Engineer: The target is an acyl carrier protein from Burkholderiaceae, and the binder is a nanobody, numbered sequentially along its chain.

Target: MAITTEDVVDVFRRVFRQEIDISLDIPILDSGLKLESLRMMRALIEIQDLLGYELELENAFELFSLSINEFVEKLNTNNPVKTA

Starting design: QVQLVESGGGLVQAGGSLRLSCAASGFISGSSLVWWYRQAPGKEREWVAAINLREGDTWYADSVKGRFTISRDNAKNTVYLQMNSLKPEDTAVYYCNVIVLLSRRNVEEYWGQGTQVTVSA

Modelled complex:
């Protein structure tokens, strides 16, 4: 299923328990979120449930190095092209 | 279940080097992710470096790029942080954190007790 930037922001605010304005155009790593490893995993698990395909959780840091805009675009584009 | 023991901290002069170790006393698999975090007094804990144990890919915070190197020895269940060109602002307690990926939906987290690094001017 396609996800939106609003879907991702909602997940991040709830999972990281932070009510901050999150920029859509800077890397998530630089966003002001307090990036604890377990919360990063939980956020990706919720996002894979929204997408309807499984993410490679080993790549968490690569994903969080993207902006939210890039993250959404990449994950919607990758759905289900690489599952064979 | 998994216990993590950091070692290798100490007092060092600026410009010096230290190597930290994070040894696991239990099962960690190639599907594990390992972070080093640090926390200076009065500051929030911040990530420093990370490695995935399956492929050996590494990531670094901007403040340590080019100076710190994370590495692994999977046979010894040990991850290392080589810290070169140390600065007083690197002074902190350094913590090892392991995420074990049990499945694509189930993860476990483990923390070490931390090891103190003090860099004198």

How does the nanobody sit?

Analyst: Every structure and outcome here comes from a model, with nothing measured at the bench. The binder's Trp35, Trp47, Ala50 and Trp59 gather around target Phe61, while Leu33, Ile99 and Val107 cover target Met41. Binder Tyr37, Asn97 and Glu109 hydrogen-bond to target Ser37. Three binder arginines, at 54, 104 and 105, pair with the target's Glu58, Glu54 and Asp49, respectively.

Engineer: The first round changes the binder's Leu101 to Ile, in CDR3. What happens?

Analyst: It is predicted to be beneficial, and the variant becomes the parent. Both side chains rest against target Leu57 and Glu58, but binder Ser31 gains a hydrogen bond to Glu58. Isoleucine branches closer to the backbone, which may settle the neighboring loops.

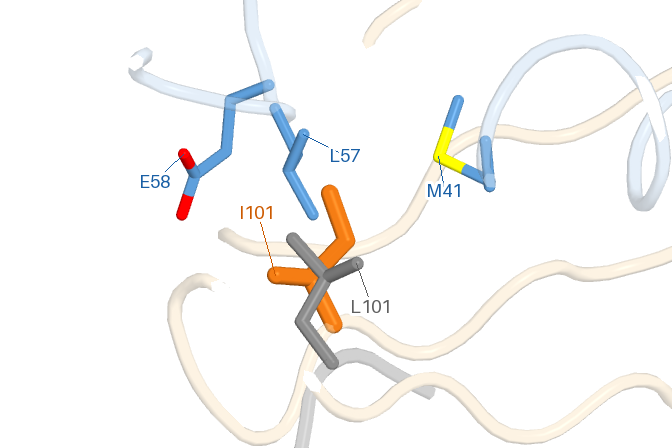
Leu101 to Ile beside target Met41, Leu57 and Glu58, with the old side chain gray, the new one orange and the target blue. Throughout, dashed lines are the polar contacts of just the one model drawn; the text follows the consensus of the predictions, so the two can differ.

Engineer: What about Ser31 to Arg, in CDR1?

Analyst: That is predicted to be neutral, so the parent stands. The hydrogen bond to target Glu58 becomes a salt bridge, apparently an even trade.

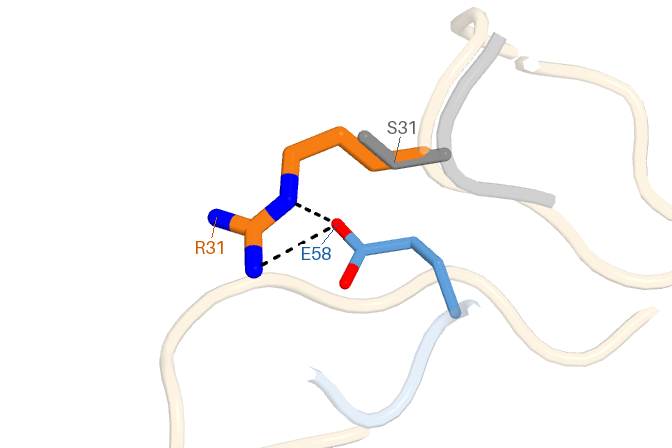
Ser31 to Arg beside target Glu58.

Engineer: And Leu33 to Phe in CDR1, with Ile99 to Val in CDR3?

Analyst: The pair is inferior by the score and is dropped. Phe33 keeps target Met41 and Glu58 and adds Leu57, Ala60 and Phe61. However, the shorter Val99 loses target Leu38, and binder Arg54 loses a salt bridge to target Glu56. Either substitution could be responsible.

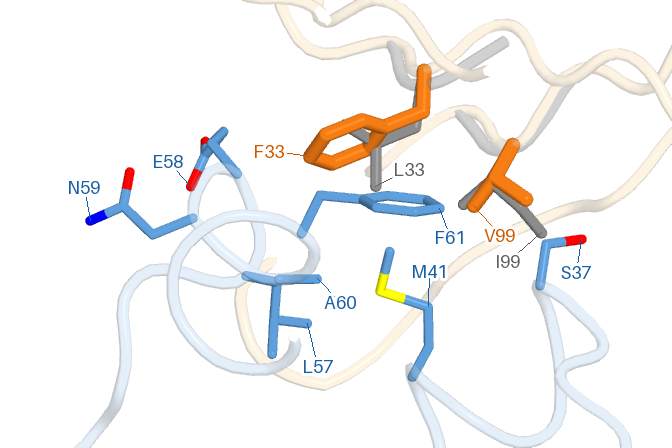
Leu33 to Phe and Ile99 to Val near target Ser37, Met41 and Leu57 through Phe61.

Engineer: How does Glu109 to Tyr fare, in CDR3?

Analyst: It is expected to hurt, and we keep glutamate. Tyrosine still lies against target Leu38, but the hydrogen bond to target Ser37 disappears, as does binder Ile99's contact with Leu38. The carboxylate probably anchors this part of the loop in a way the ring cannot.

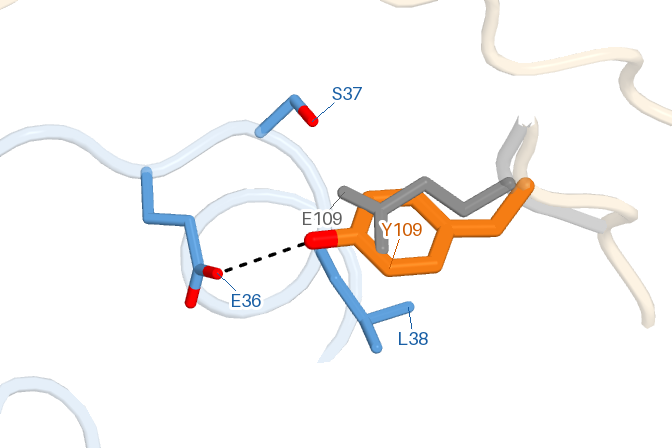
Glu109 to Tyr beside target Glu36, Ser37 and Leu38.

Engineer: Suppose we change Ile101 to Phe?

Analyst: The prediction is deleterious, so isoleucine stays. The ring adds target Met41 to Leu57 and Glu58, and binder Tyr37 reaches target Glu36. But binder Leu33 loses Met41 and Ser31 loses its bond to Glu58, suggesting that the extra bulk displaces CDR1.

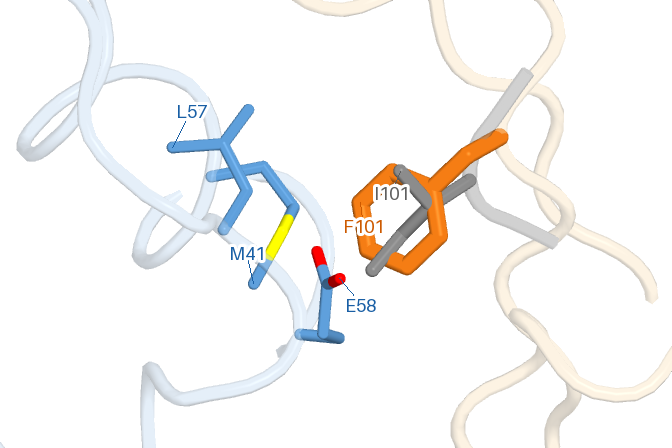
Ile101 to Phe beside target Met41, Leu57 and Glu58.

Engineer: Next come Ser31 to Asn, Trp35 to Tyr, Arg54 to Pro and Glu109 to Ile, spanning all three CDRs.

Analyst: Together they are far inferior by the score, and none is kept. Asn31 only grazes target Glu58, and the smaller Tyr35 gives up target Leu35 and Met40. Pro54 cannot maintain arginine's salt bridges to target Glu56 and Glu58 or its hydrogen bond to Asn59. Ile109 loses the bond to target Ser37, and binder Asn52 lets go of the Glu58 backbone. With so many losses, no single cause can be assigned.

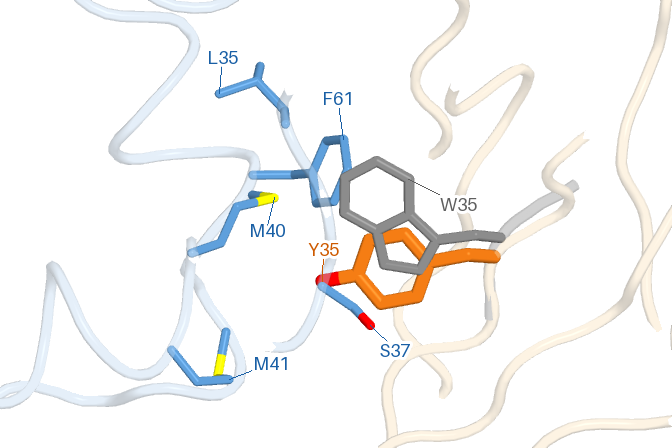
Trp35 to Tyr beside target Leu35, Ser37, Met40, Met41 and Phe61.

Engineer: What does Trp59 to Tyr do, in CDR2?

Analyst: It is predicted to be neutral, leaving the parent unchanged. Tyrosine keeps target Phe61 but loses Glu62, while binder Arg104 gains links to target Glu58 and the Leu55 backbone. A smaller aromatic seems sufficient here.

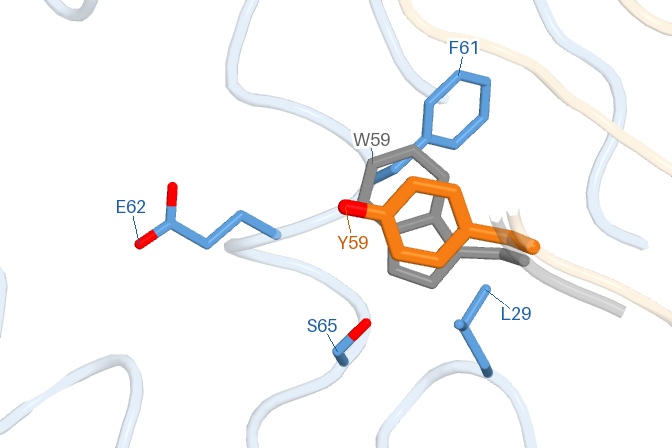
Trp59 to Tyr near target Leu29, Phe61, Glu62 and Ser65.

Engineer: Now take Ser31 to Arg, Leu33 to Ile, Glu55 to Asn in CDR2, and Arg104 to Trp in CDR3.

Analyst: This set is expected to help and becomes the parent. Arg31 bridges both target Glu54 and Glu58, where serine reached only Glu58. Position 33 exchanges target Met41 for Phe61. Asn55 brushes target Asn59, whereas glutamate had no lasting contact, and binder Asn52 gains a hydrogen bond to Asn59. Trp104 keeps the backbone bond to target Gln48 and the contact with Glu54, and adds packing against Gln48. Removing an acid near this acidic surface may contribute, but the credit belongs to the group.

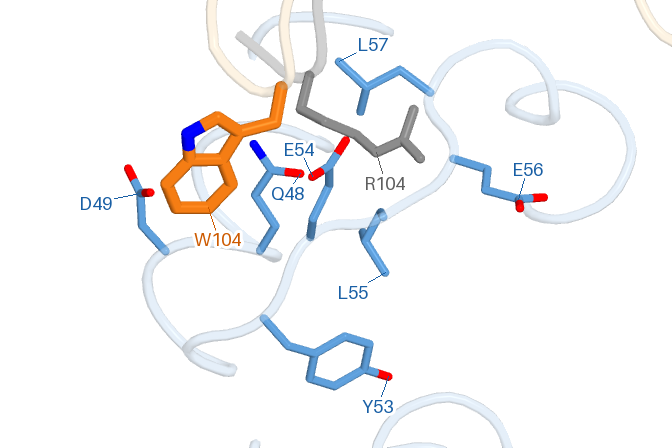
Arg104 to Trp near target Gln48, Asp49 and Tyr53 through Leu57.

Engineer: And Gly30 to Leu, in CDR1?

Analyst: The score is essentially level, so glycine remains. Neither residue makes lasting contact with the target, which probably leaves the added side chain with nothing to contribute.

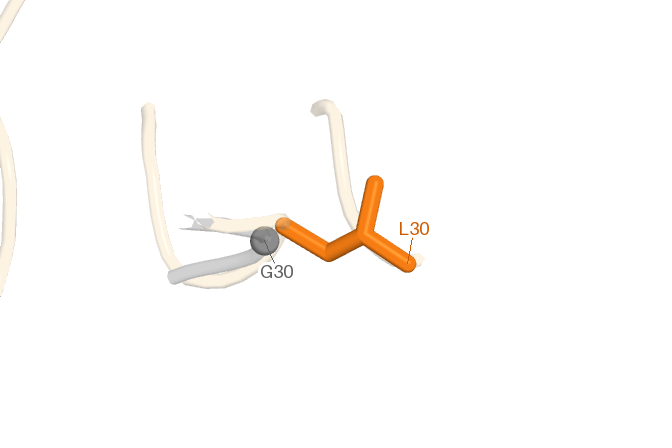
Gly30 to Leu, with no target residue close enough to draw.

Engineer: What about Arg31 to Ile, Asn52 to Ser in CDR2, and Ser103 to Asn and Val107 to Asn in CDR3?

Analyst: They are predicted to be strongly deleterious and are discarded. The model cannot place this variant with confidence, so its contacts are unknown. In the parent, Arg31 bridges target Glu54 and Glu58, Asn52 bonds to Glu58 and Asn59, Ser103 skims Leu57, and Val107 covers Met41. Removing the charge, shortening a hydrogen-bonding side chain or putting an amide against methionine could each be costly.

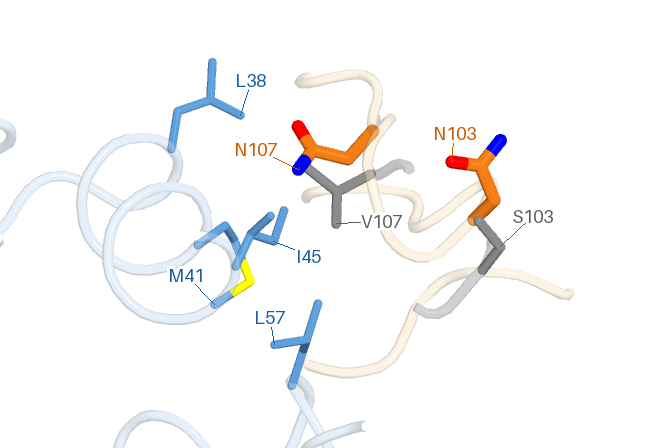
Val107 to Asn and Ser103 to Asn, overlaid on the parent's pose, near target Leu38, Met41, Ile45 and Leu57.

Engineer: How does Trp104 to Ser compare?

Analyst: It is predicted to be neutral, and tryptophan stays. Serine loses the packing against target Gln48 but retains the backbone bond to it, and adds a hydrogen bond to target Glu54. Arginine, tryptophan and serine all make that backbone bond, so it may matter more than side-chain size.

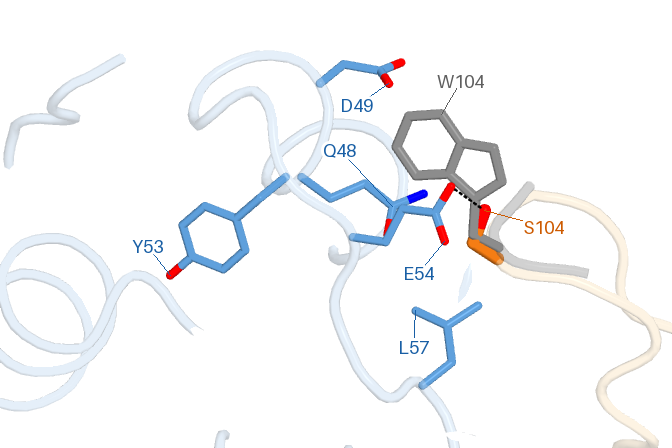
Trp104 to Ser near target Gln48, Asp49, Tyr53, Glu54 and Leu57.

Engineer: Then Ile33 to Leu, Asn55 to Glu, Ser103 to Thr and Val107 to Ile?

Analyst: That combination is inferior by the score, so the parent holds. Leu33 swaps target Phe61 back for Met41. Glu55 and Thr103 lose their light contacts with target Asn59 and Leu57, respectively, while Ile107 adds Leu38 to Met41. Two substitutions undo part of the earlier beneficial set, which hints that position 33 or 55 matters, without isolating either.

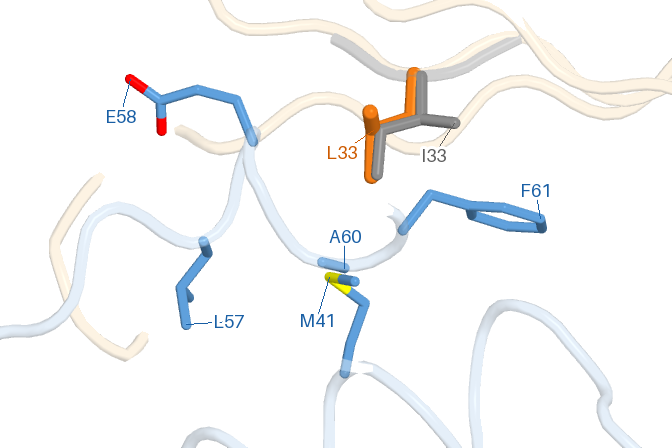
Ile33 to Leu beside target Met41, Leu57, Glu58, Ala60 and Phe61.

Engineer: And Ser32 to Arg in CDR1, with Glu109 to Leu?

Analyst: These are expected to hurt badly, and both are dropped. Arg32 loses serine's faint contact with target Glu58 and finds no steady partner. Leu109 keeps target Leu38 but cannot bond to Ser37, and binder Ile99 again loses Leu38. All three replacements of Glu109 share those two losses, although Arg32 may add to the damage here.

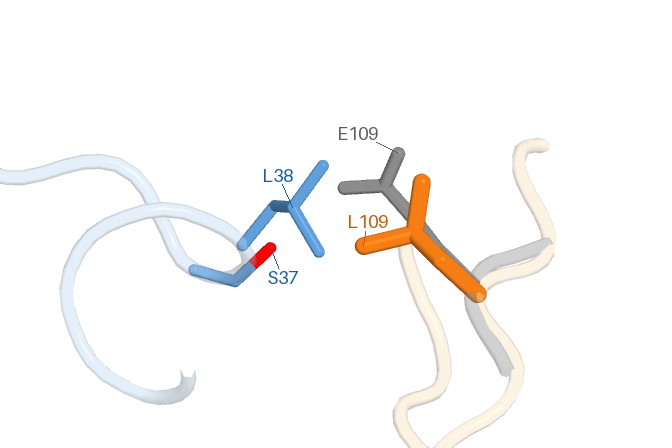
Glu109 to Leu beside target Ser37 and Leu38.

Engineer: What happens with Asn97 to Lys, at the base of CDR3?

Analyst: It is far inferior by the score, so asparagine stays. Both residues hydrogen-bond to target Ser37, and the contacts do not explain the drop. Perhaps a long, charged side chain fits poorly among the groups surrounding that serine.

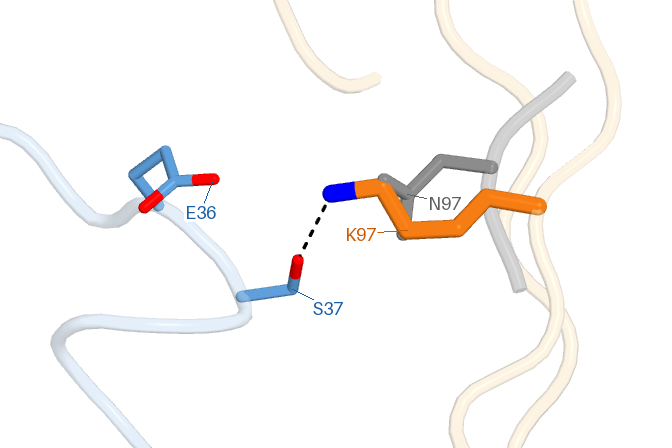
Asn97 to Lys beside target Glu36 and Ser37.

Engineer: How about Asn52 to Glu together with Trp104 to Ser?

Analyst: The pair is predicted to be deleterious and is set aside. Ser104 makes the same contacts as before and was neutral alone on this parent, which points to Glu52. It replaces hydrogen bonds to target Asn59 and the Glu58 backbone with glancing contacts. Binder Arg54 gains a bond to Asn59 but loses its salt bridge to Glu58. An acid probably suits this acidic loop poorly.

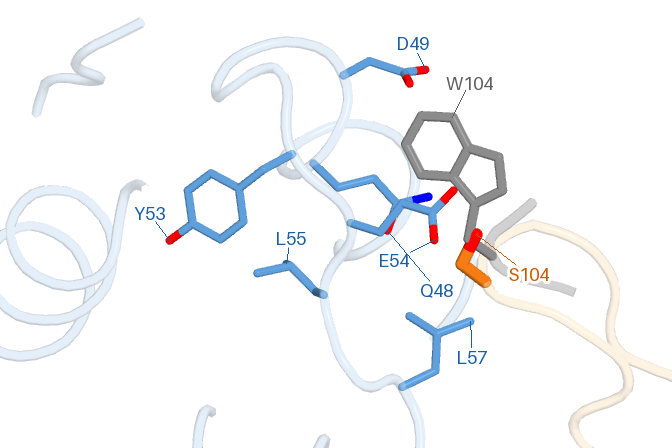
Trp104 to Ser near target Gln48, Asp49, Tyr53, Glu54, Leu55 and Leu57.

Engineer: And Asp57 to Leu with Thr58 to Ser, both in the binder's CDR2?

Analyst: They are superior by the score and are carried forward. Asp57 sat close to the like charge of target Glu62, whereas leucine packs against it, and binder Asn52 and Asn55 now hydrogen-bond to it. Binder Tyr37 gains another bond to target Ser37, though binder Glu44 loses its salt bridge to target Lys34. Position 58 has no steady contact either way. Relief of repulsion is a plausible explanation, but neither substitution appears alone.

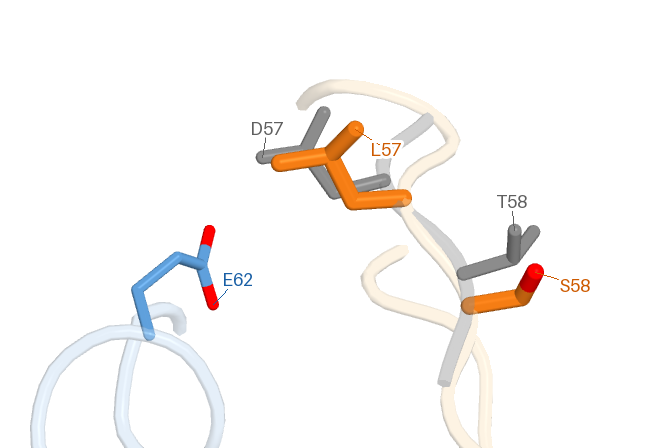
Asp57 to Leu and Thr58 to Ser near target Glu62.

Engineer: Which design comes out best overall?

Analyst: The one from that round, which is far superior to the start by the score and has a confidently predicted interface. It carries Ser31 to Arg, Leu33 to Ile, Glu55 to Asn, Asp57 to Leu, Thr58 to Ser, Leu101 to Ile and Arg104 to Trp.

Final design: QVQLVESGGGLVQAGGSLRLSCAASGFISGRSIVWWYRQAPGKEREWVAAINLRNGLSWYADSVKGRFTISRDNAKNTVYLQMNSLKPEDTAVYYCNVIVILSWRNVEEYWGQGTQVTVSA

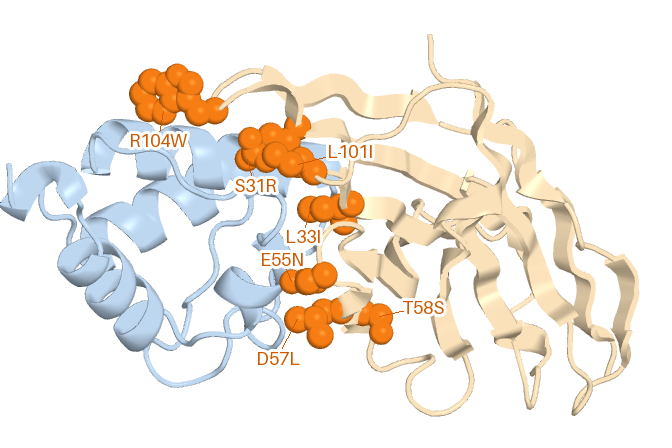
The whole final complex, with the target pale blue, the binder pale orange and the side chains that differ from the start as orange spheres.

Engineer: So what does this target want from a binder?

Analyst: The predictions favor a hydrophobic center with specific polar contacts. Target Phe61 is enclosed by binder Ile33, Trp35, Trp47, Ala50 and an aromatic at 59. Target Leu38, Met41 and Leu57 are covered by the branched aliphatics Ile99, Val107 and Ile101. Target Ser37 takes hydrogen bonds from binder Tyr37, Asn97 and Glu109, and that glutamate appears worth keeping even near target Glu36.

Along the target's acidic stretch from Glu54 to Glu62, the predictions favor binder arginines at 31 and 54, asparagine at 52, and uncharged residues at 55 and 57, though much of that evidence comes from grouped substitutions. Binder positions 30 and 104 look tolerant. The things to avoid are phenylalanine at 101, lysine at 97, added acids facing that stretch, and trading a hydrogen bond to Ser37 for hydrophobic bulk.